A binder for this site has to cover an exposed, largely nonpolar helical surface while accommodating the charged and polar groups around it. The target is the C-terminal domain-containing protein of a Streptomyces HTH-type transcriptional regulator, of the MT1864/Rv1816-like family.

Target sequence: MATRAYQQLCDQLEALDLTGLSTPARVQRIAAEYVSFAGENRALFDLMWRITQFDYTAPELAEQKHRALTALHRALHGEDAEPAHDTDPTLIPSYAVWSLVHGYTTLALEGAIDSTNADPLNSDLLPAMLTLLDVP

Starting binder: SLRRRARRALRRLVALAENEPPFSDAEEIIDEFVDTLPPDQPRRRERYYVALLDIYVGLVALVRRRRS

This is the structural model for those sequences.
């Protein structure tokens, strides 16, 4: 079940057309896909932060998480972005965005923020936060 | 409302991330928000705590990257 859910997440991120978008706008589009994924895969979403707590001996899940990170990295930096290796420092902004988007999605699923692009106020929250921090 | 309180906490965390203060300052902001939630829902309170912490960690990392 987890393998299919990670594949869905990768497919959703890889299908995004983010050409010409600023980083805050890319993050908002990525967040919308992640919220949609989490709503359809709530069990995996809740489990994703517990995997390191329960069973870190599941290397196939670790591989799937890395693939999802790579898909996210390409969505943020362009289809041709290739990290040199798994510990490449260029991955740091992608890890940071994933942490931010995961927390945002948790708030959305709990009802603390509206989770859809249909609510213009909440659809601007992530870009507004990133713009205030002057993130390139 | 819950949404207003969450947005306020987020704005405070954003402002805090710009100054790279002790991590305990962020935890204080998060605790203030979580303390407004029903006390008989400890797992939900924990999910909110972790969510706000994940957001803050991401914000700090992005600020540090911008300045490097």
């Amino acid at each position: 079940m987890a393998t299919r859910a990670y594949q869905q997440l990768c497919d959703q991120l890889e299908a995004l057309d983010l050409t010409g978008l600023s980083t805050p706008a890319r993050v908002q589009r990525i967040a919308a896909e992640y919220v949609s994924f989490a709503g359809e895969n709530r069990a995996l979403f809740d489990l994703m932060w517990r995997i390191t707590q329960f069973d870190y001996t599941a290397p196939e899940l670790a591989e799937q998480k890395h693939r999802a990170l790579t898909a996210l990295h390409r969505a943020l930096h362009g289809e041709d972005a290739e990290p040199a290796h798994d510990t490449d420092p260029t991955l740091i902004p992608s890890y940071a965005v994933w942490s931010l988007v995961h927390g945002y999605t948790t708030l959305a699923l709990e009802g603390a923020i509206d989770s859809t692009n249909a609510d213009p106020l909440n659809s601007d929250l992530l870009p507004a936060m990133l713009t205030l921090l002057d993130v390139p | 409302s819950l949404r207003r309180r969450a947005r306020r906490a987020l704005r405070r965390l954003v402002a805090l991330a710009e100054n790279e203060p002790p991590f305990s300052d962020a935890e204080e902001i998060i605790d203030e928000f979580v303390d407004t939630l029903p006390p008989d829902q400890p797992r939900r309170r924990e999910r909110y705590y972790v969510a706000l912490l994940d957001i803050y960690v991401g914000l700090v990392a992005l600020v540090r990257r911008r300045r490097s």

This 68-residue minibinder meets the target with helices 1 and 3. All structures and effects here are computed, with outcomes based on how a prediction rates the interface, and none is measured. Each variant is built on and compared with the reference, the best design so far. Swaps always refer to binder residues.

## Variant 1

With L10I+P21S+Y48L, the modelled interface improves. In helix 1, I10 keeps the leucine's contacts with target L107 and L125 and adds M129. In helix 3, L48 gives up the tyrosine's contact with target A112 and its hydrogen bond to the E110 backbone, while binder L52 now reaches target L107. Position 21, in a loop, stays off the interface. Better nonpolar packing may explain the gain, although no swap is isolated. All three are carried forward in the new reference.

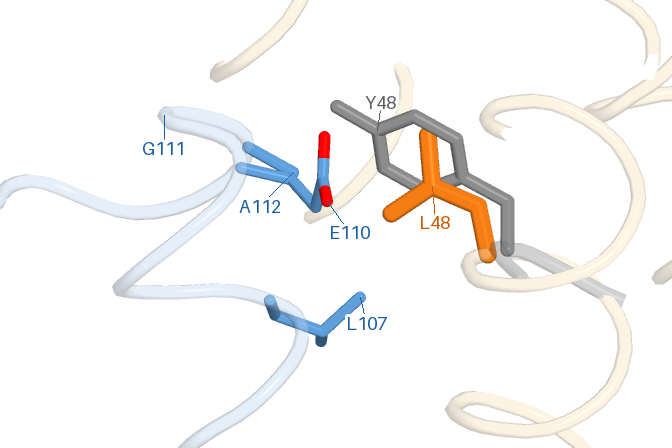
Y48L beside target L107, E110 and A112, with the old side chain gray, the new one orange and target residues blue. Here and below, any dashes link polar atoms that lie close in one sampled model; a bond that most other predictions lack is treated as absent in the text.

## Variant 2

R3P+A61E+L62Y is predicted to be roughly neutral. In helix 3, E61 hydrogen-bonds to target Y95, and Y62 bonds to target D134 while packing against T23, I92 and L130. Proline at position 3 cannot keep the salt bridge to target D114, and binder A6, I10 and V14 each lose some packing. Gains and losses may cancel, and the reference stands.

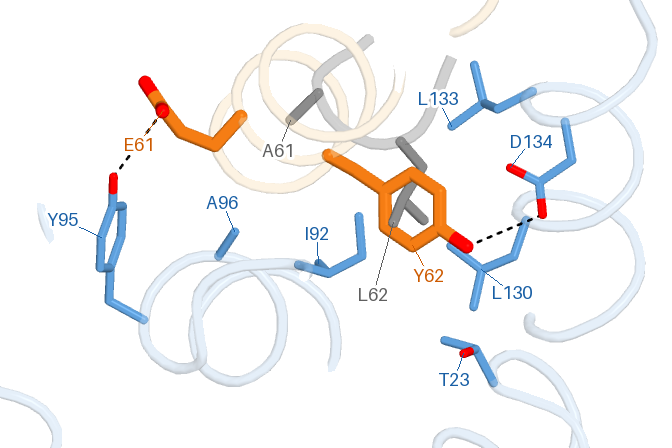
L62Y and A61E with target T23, I92, Y95 and D134.

## Variant 3

A6N+L62A+R66W is predicted to destabilize the complex severely. No reliable binding arrangement emerges, so only the old contacts offer clues. Binder A6 lay against target A112, L62 covered A96 and V135, and R66 bonded to the L133 backbone. The swaps may disturb both ends of the interface at once.

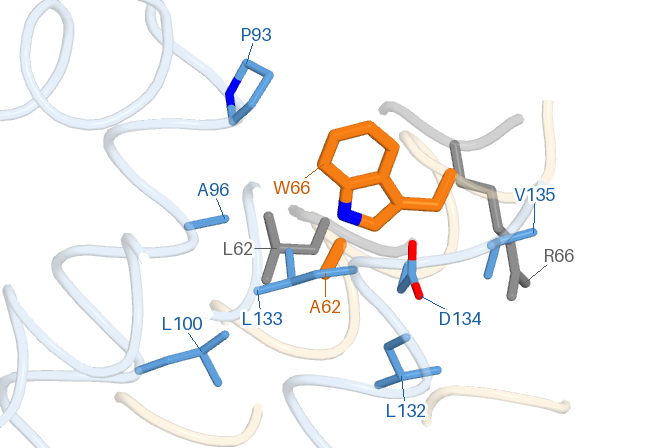
R66W and L62A near target A96, L133, D134 and V135.

## Variant 4

The modelled interface deteriorates with R3Y+E18R+L52A. Y3 touches target I113 but forfeits the salt bridge to D114, and A52 is too short to reach target L107. A new hydrogen bond from R18 to the target's L132 backbone apparently does not compensate.

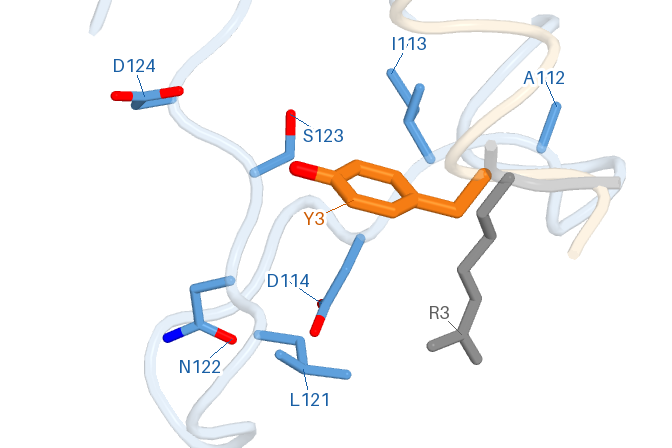
R3Y beside target A112, I113 and D114.

## Variant 5

V50D+A61E+L62Y+R65Y is predicted to boost binding. Y62 now lies across target P93, A96, V97 and L133, while Y65 adds target I92 to the arginine's contact with P93. D50 makes no lasting contact, E61 only grazes target A96, and binder R66 loses its hold on the target.

Aromatic rings suit such a broad nonpolar patch. Yet A61E and L62Y also appeared in the neutral variant 2, with Y62 placed differently, so their value seems to depend on the accompanying swaps. This variant becomes the reference, with all four swaps retained.

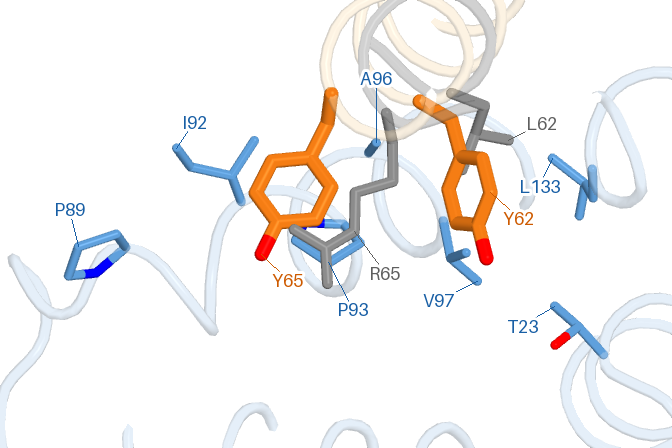
L62Y and R65Y with target I92, P93, A96, V97 and L133.

## Variant 6

R7Y+L48F+L59E+V63M is predicted to be strongly deleterious. Y7 cannot form the arginine's salt bridge with target D124. E59 keeps the leucine's neighbors, target L100, M129 and L132, but brings a carboxylate among them, which is likely to be costly. F48 broadens its packing, and M63 stays on target L132.

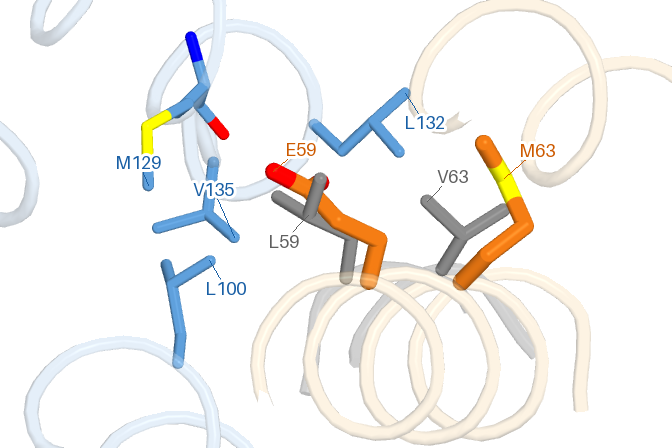
L59E and V63M near target L100, M129 and L132.

## Variant 7

With R7Y+R47L+L59F, the modelled interface deteriorates sharply. The binder loses salt bridges from R7 to target D124 and from R47 to target E110. Relief of the possible repulsion between R47 and target R42 seems insufficient to offset this. F59 adds contact with target L133, but binder I10 and V14 lose packing, perhaps displaced by the ring.

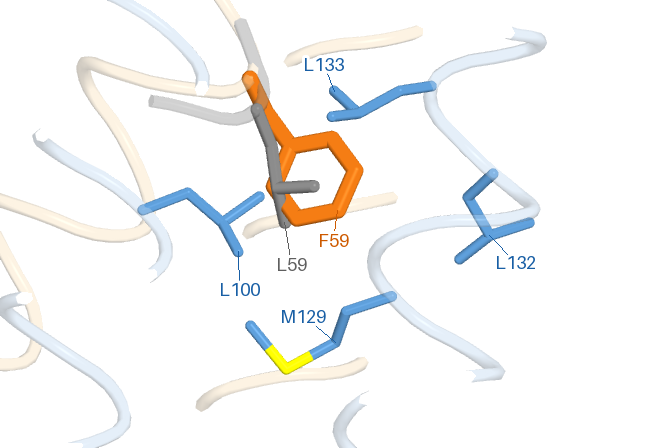
L59F among target L100, M129, L132 and L133.

## Variant 8

R7M+A51I+L52F+D54H is predicted to diminish binding greatly, and the model cannot place the binder with confidence. In the reference, binder A51 fits against target G103, T106 and L107, where isoleucine may lack room. Binder D54 hydrogen-bonds to target W49, so that partnership is also at risk, and M7 cannot form a salt bridge.

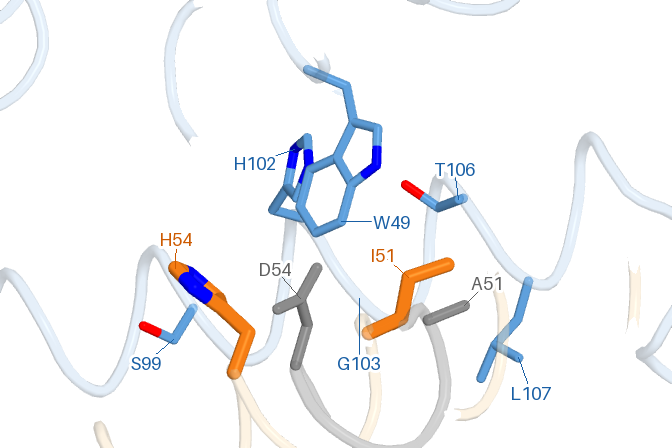
D54H and A51I near target W49, G103, T106 and L107.

## Variant 9

I10V+L48K+L59Y is predicted to destabilize the complex markedly. K48 gains a salt bridge to target E110, and Y59 bonds to the target's L132 backbone. However, Y59 leaves target L100 and M129, and both V10 and binder I55 lose target L107. The new polar contacts appear to be a poor exchange for central nonpolar packing.

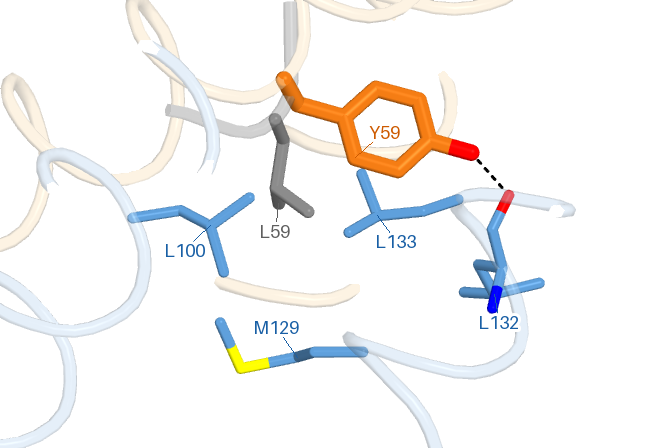
L59Y with target L100, M129, L132 and L133.

## Variant 10

R3K+R47T+D54T+G58N is predicted to be highly deleterious, leaving no dependable model of the complex. Threonine cannot reproduce the charge of binder R47 or D54. Binder G58 faces target A96, S99 and L100, where an added side chain might hold the helices apart.

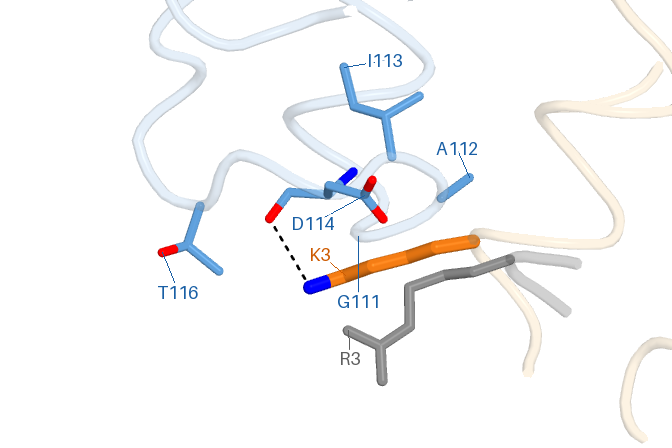
R3K beside target A112, I113 and D114.

## Variant 11

The modelled interface deteriorates greatly with D50Q+D54F+E61L+Y65A. F54 keeps the backbone hydrogen bond to target S99 and touches H102, but loses W49. A65 gives up target P93 and scarcely reaches I92. Q50 remains unengaged, and the packing of L61 on target A96 seems too little to make up for these losses.

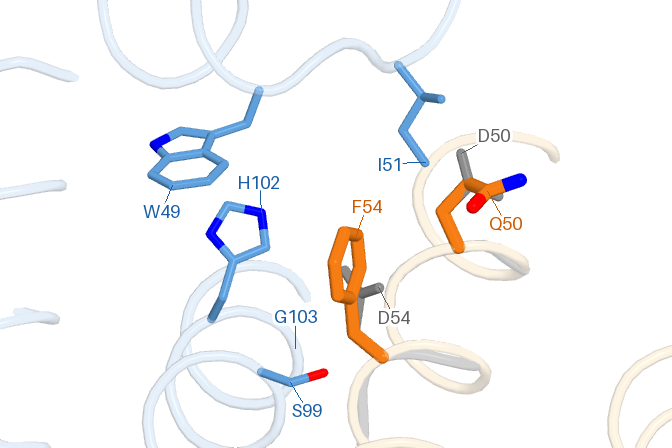
D54F and D50Q near target W49, S99 and H102.

## Variant 12

A6G+E18D+A51E+D54I is predicted to diminish binding severely, and no trustworthy arrangement is found. Glutamate would bring bulk and charge to the close fit against target G103 and L107, while isoleucine cannot accept a hydrogen bond from target W49 with its side chain. The shorter G6 and D18 may also weaken packing along helix 1.

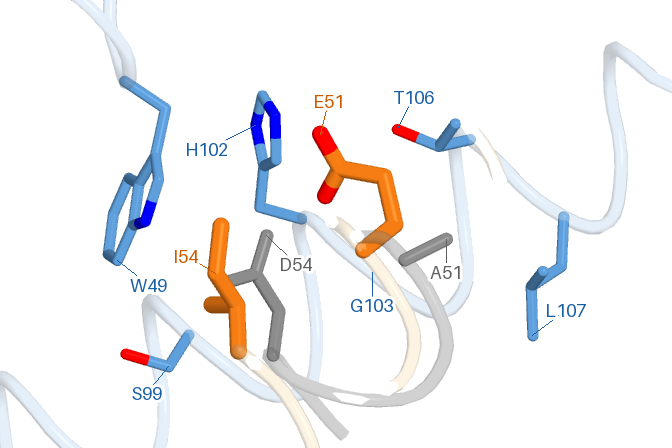
D54I and A51E with target W49, G103, T106 and L107.

## Variant 13

E18L+E28R+Y62R+Y65L is predicted to be strongly deleterious. Yet R62 retains target A96, V97 and L133 and bonds to the P93 backbone, and L65 still covers target I92 and P93. L18 only brushes target L132, and R28, in helix 2, stays clear. The contacts do not explain so large a drop, although the loss of both aromatic rings may contribute.

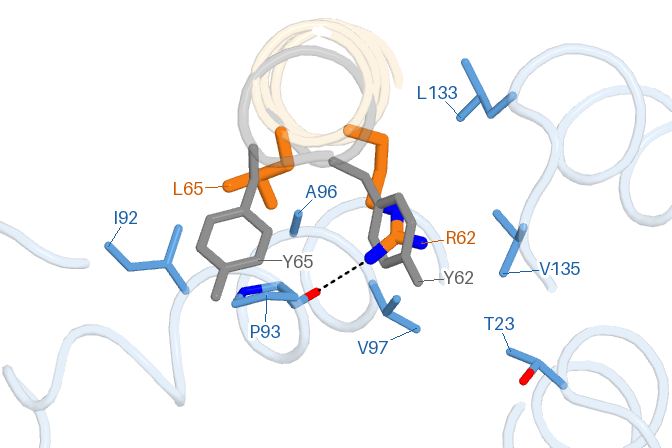
Y62R and Y65L near target I92, P93, A96 and V97.

## Variant 14

With R3P+I10L+D54N+Y65L, the modelled interface deteriorates steeply. Asparagine is close to aspartate in size, yet N54 loses target W49, suggesting that the carboxylate matters. Packing also thins: L10 loses target L107 and M129, and L65 loses target I92. P3 keeps the arginine's neighbors.

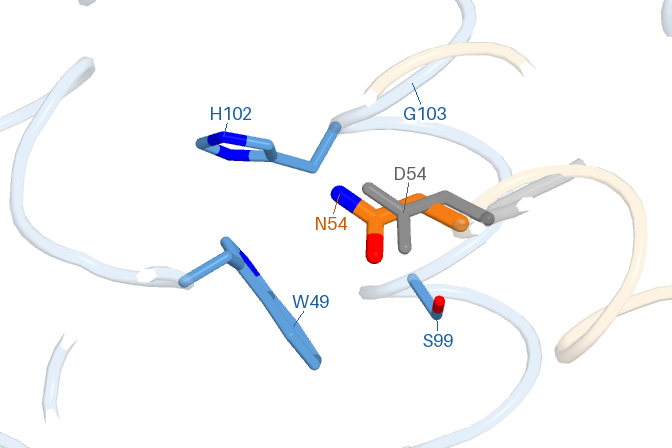
D54N beside target W49, S99 and H102.

## Variant 15

A6M+G58Y+Y62L is predicted to destabilize the complex greatly, and the binder's position becomes uncertain. Large side chains replace small ones facing target A112 and the A96 to L100 stretch, so crowding is a plausible cause. Leucine at position 62 was tolerated in earlier references, making it the less likely explanation.

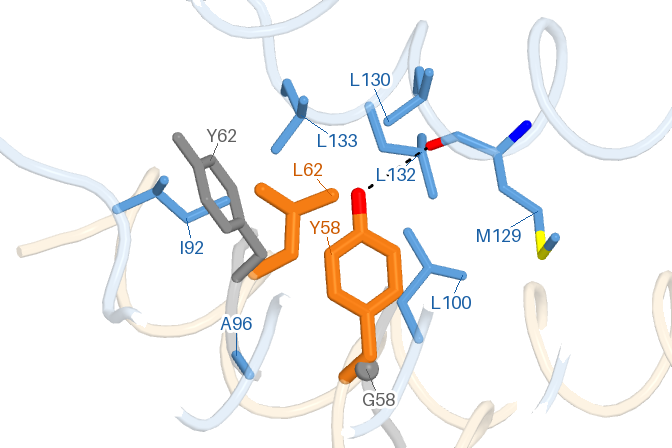
Y62L and G58Y with target I92, A96, L100 and L133.

## Variant 16

I10L+A51V+D54A is predicted to diminish binding drastically, again without a reliable structure. L10 restores the starting residue, V51 adds branching opposite target G103, and A54 removes the hydrogen-bond partner of target W49. Every swap at position 51 has come with one at 54, so their effects cannot be separated.

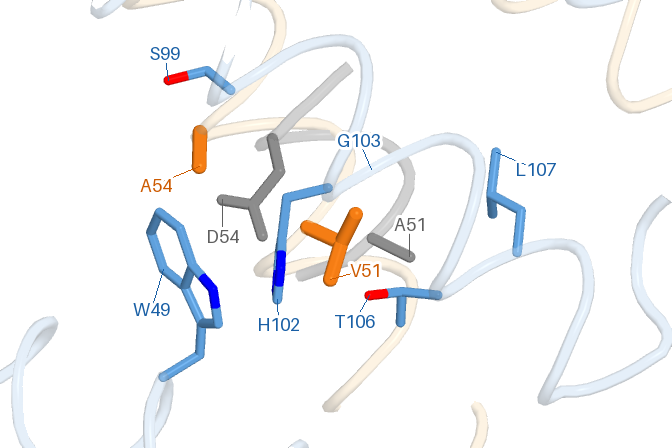
A51V and D54A near target W49, G103, T106 and L107.

## Variant 17

V14Q+A17L+R47K+V63A is predicted to be deleterious. K47 preserves the salt bridge to target E110 and adds another to target D46, while L17 remains marginal. Q14 trades packing on target M129 and L132 for a bond to the A128 backbone, and A63 no longer reaches L132. Uncovering this nonpolar patch is the likelier cost.

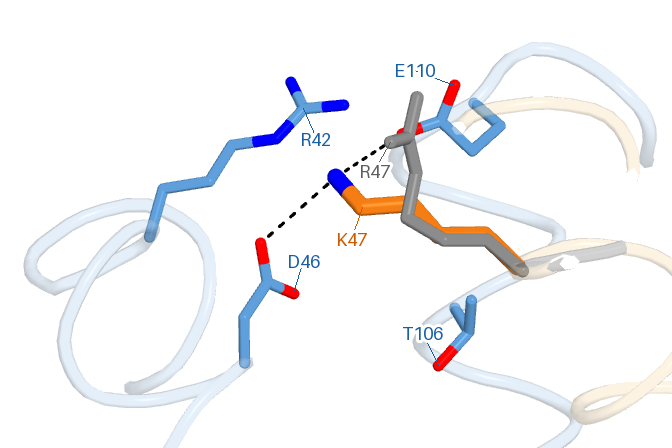
R47K with target R42, D46 and E110.

## Variant 18

The modelled interface deteriorates substantially with R3K+V14I+L59E+Y62F. E59 makes only glancing contact with target L100 and L132, consistent with a charge being unwelcome there. F62 leaves target P93 and V97 for V135, while K3 loses target A112 and I14 loses target M129.

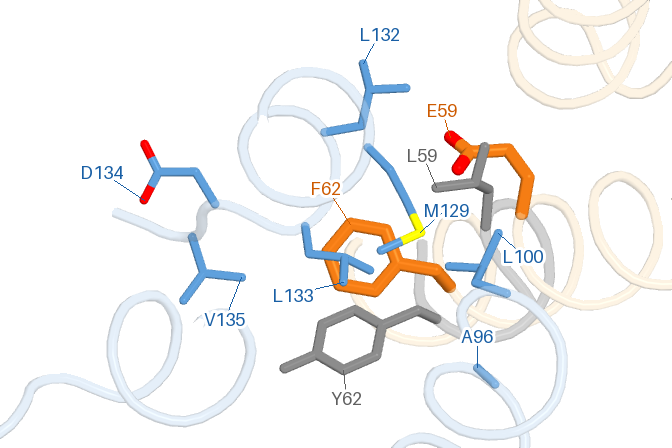
Y62F and L59E near target A96, L100, L132 and V135.

## Variant 19

R7E+D54E+L59E is predicted to be severely deleterious. E7 replaces the salt bridge to target D124 with a like charge. The longer E54 still touches target W49 but hydrogen-bonds only to S99. E59 abandons target L100, M129 and L132 for L133. Each swap gives up a reference interaction, and their shares of the loss are unknown.

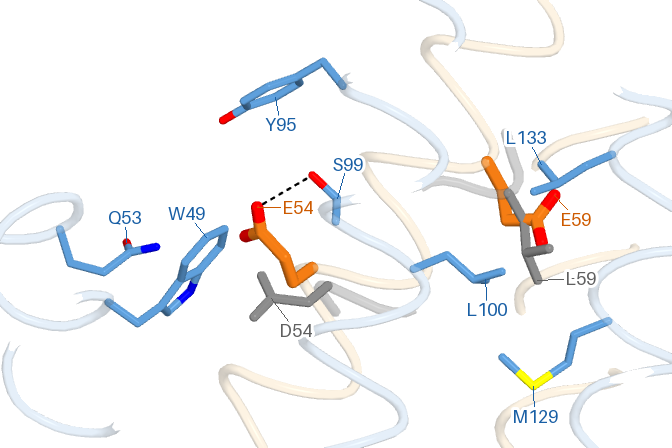
D54E and L59E with target W49, S99, L100 and L133.

## What the target wants

The best design is variant 5, which carries L10I+P21S+Y48L+V50D+A61E+L62Y+R65Y. Its interface is predicted with confidence and is greatly improved over the start.

Final binder: SLRRRARRAIRRLVALAENESPFSDAEEIIDEFVDTLPPDQPRRRERLYDALLDIYVGLVEYVRYRRS

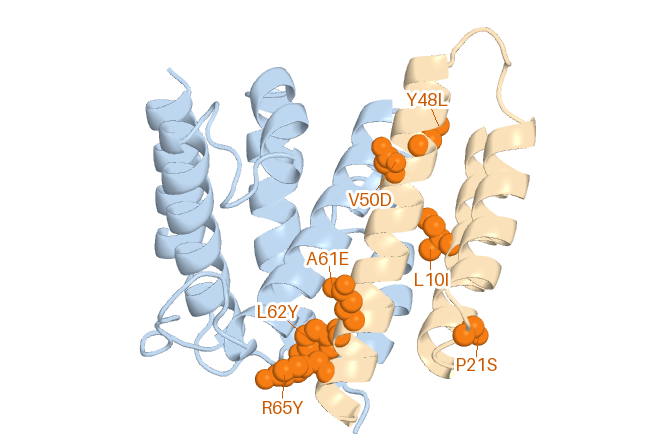
The final complex, with the target pale blue, the binder pale orange and side chains that differ from the start as orange spheres.

Because swaps always came in groups, preferences at single positions are inferences. The predictions favor an aliphatic core of binder I10, V14, L52, I55, L59 and V63 over target L100, L107, L125, M129 and L132. Tyrosines at binder positions 62 and 65 extend this cover across target I92, P93, A96 and V97. Binder positions 6, 51 and 58 appear to need small residues, allowing the helices to approach closely.

Around the core, the predictions favor binder D54 paired with target W49, R7 with target D124, and positive side chains at positions 44 and 47 facing target E110. They disfavor charge or aromatic bulk at position 59, replacement of D54 even by its close relatives, and new polar contacts gained at the expense of nonpolar packing.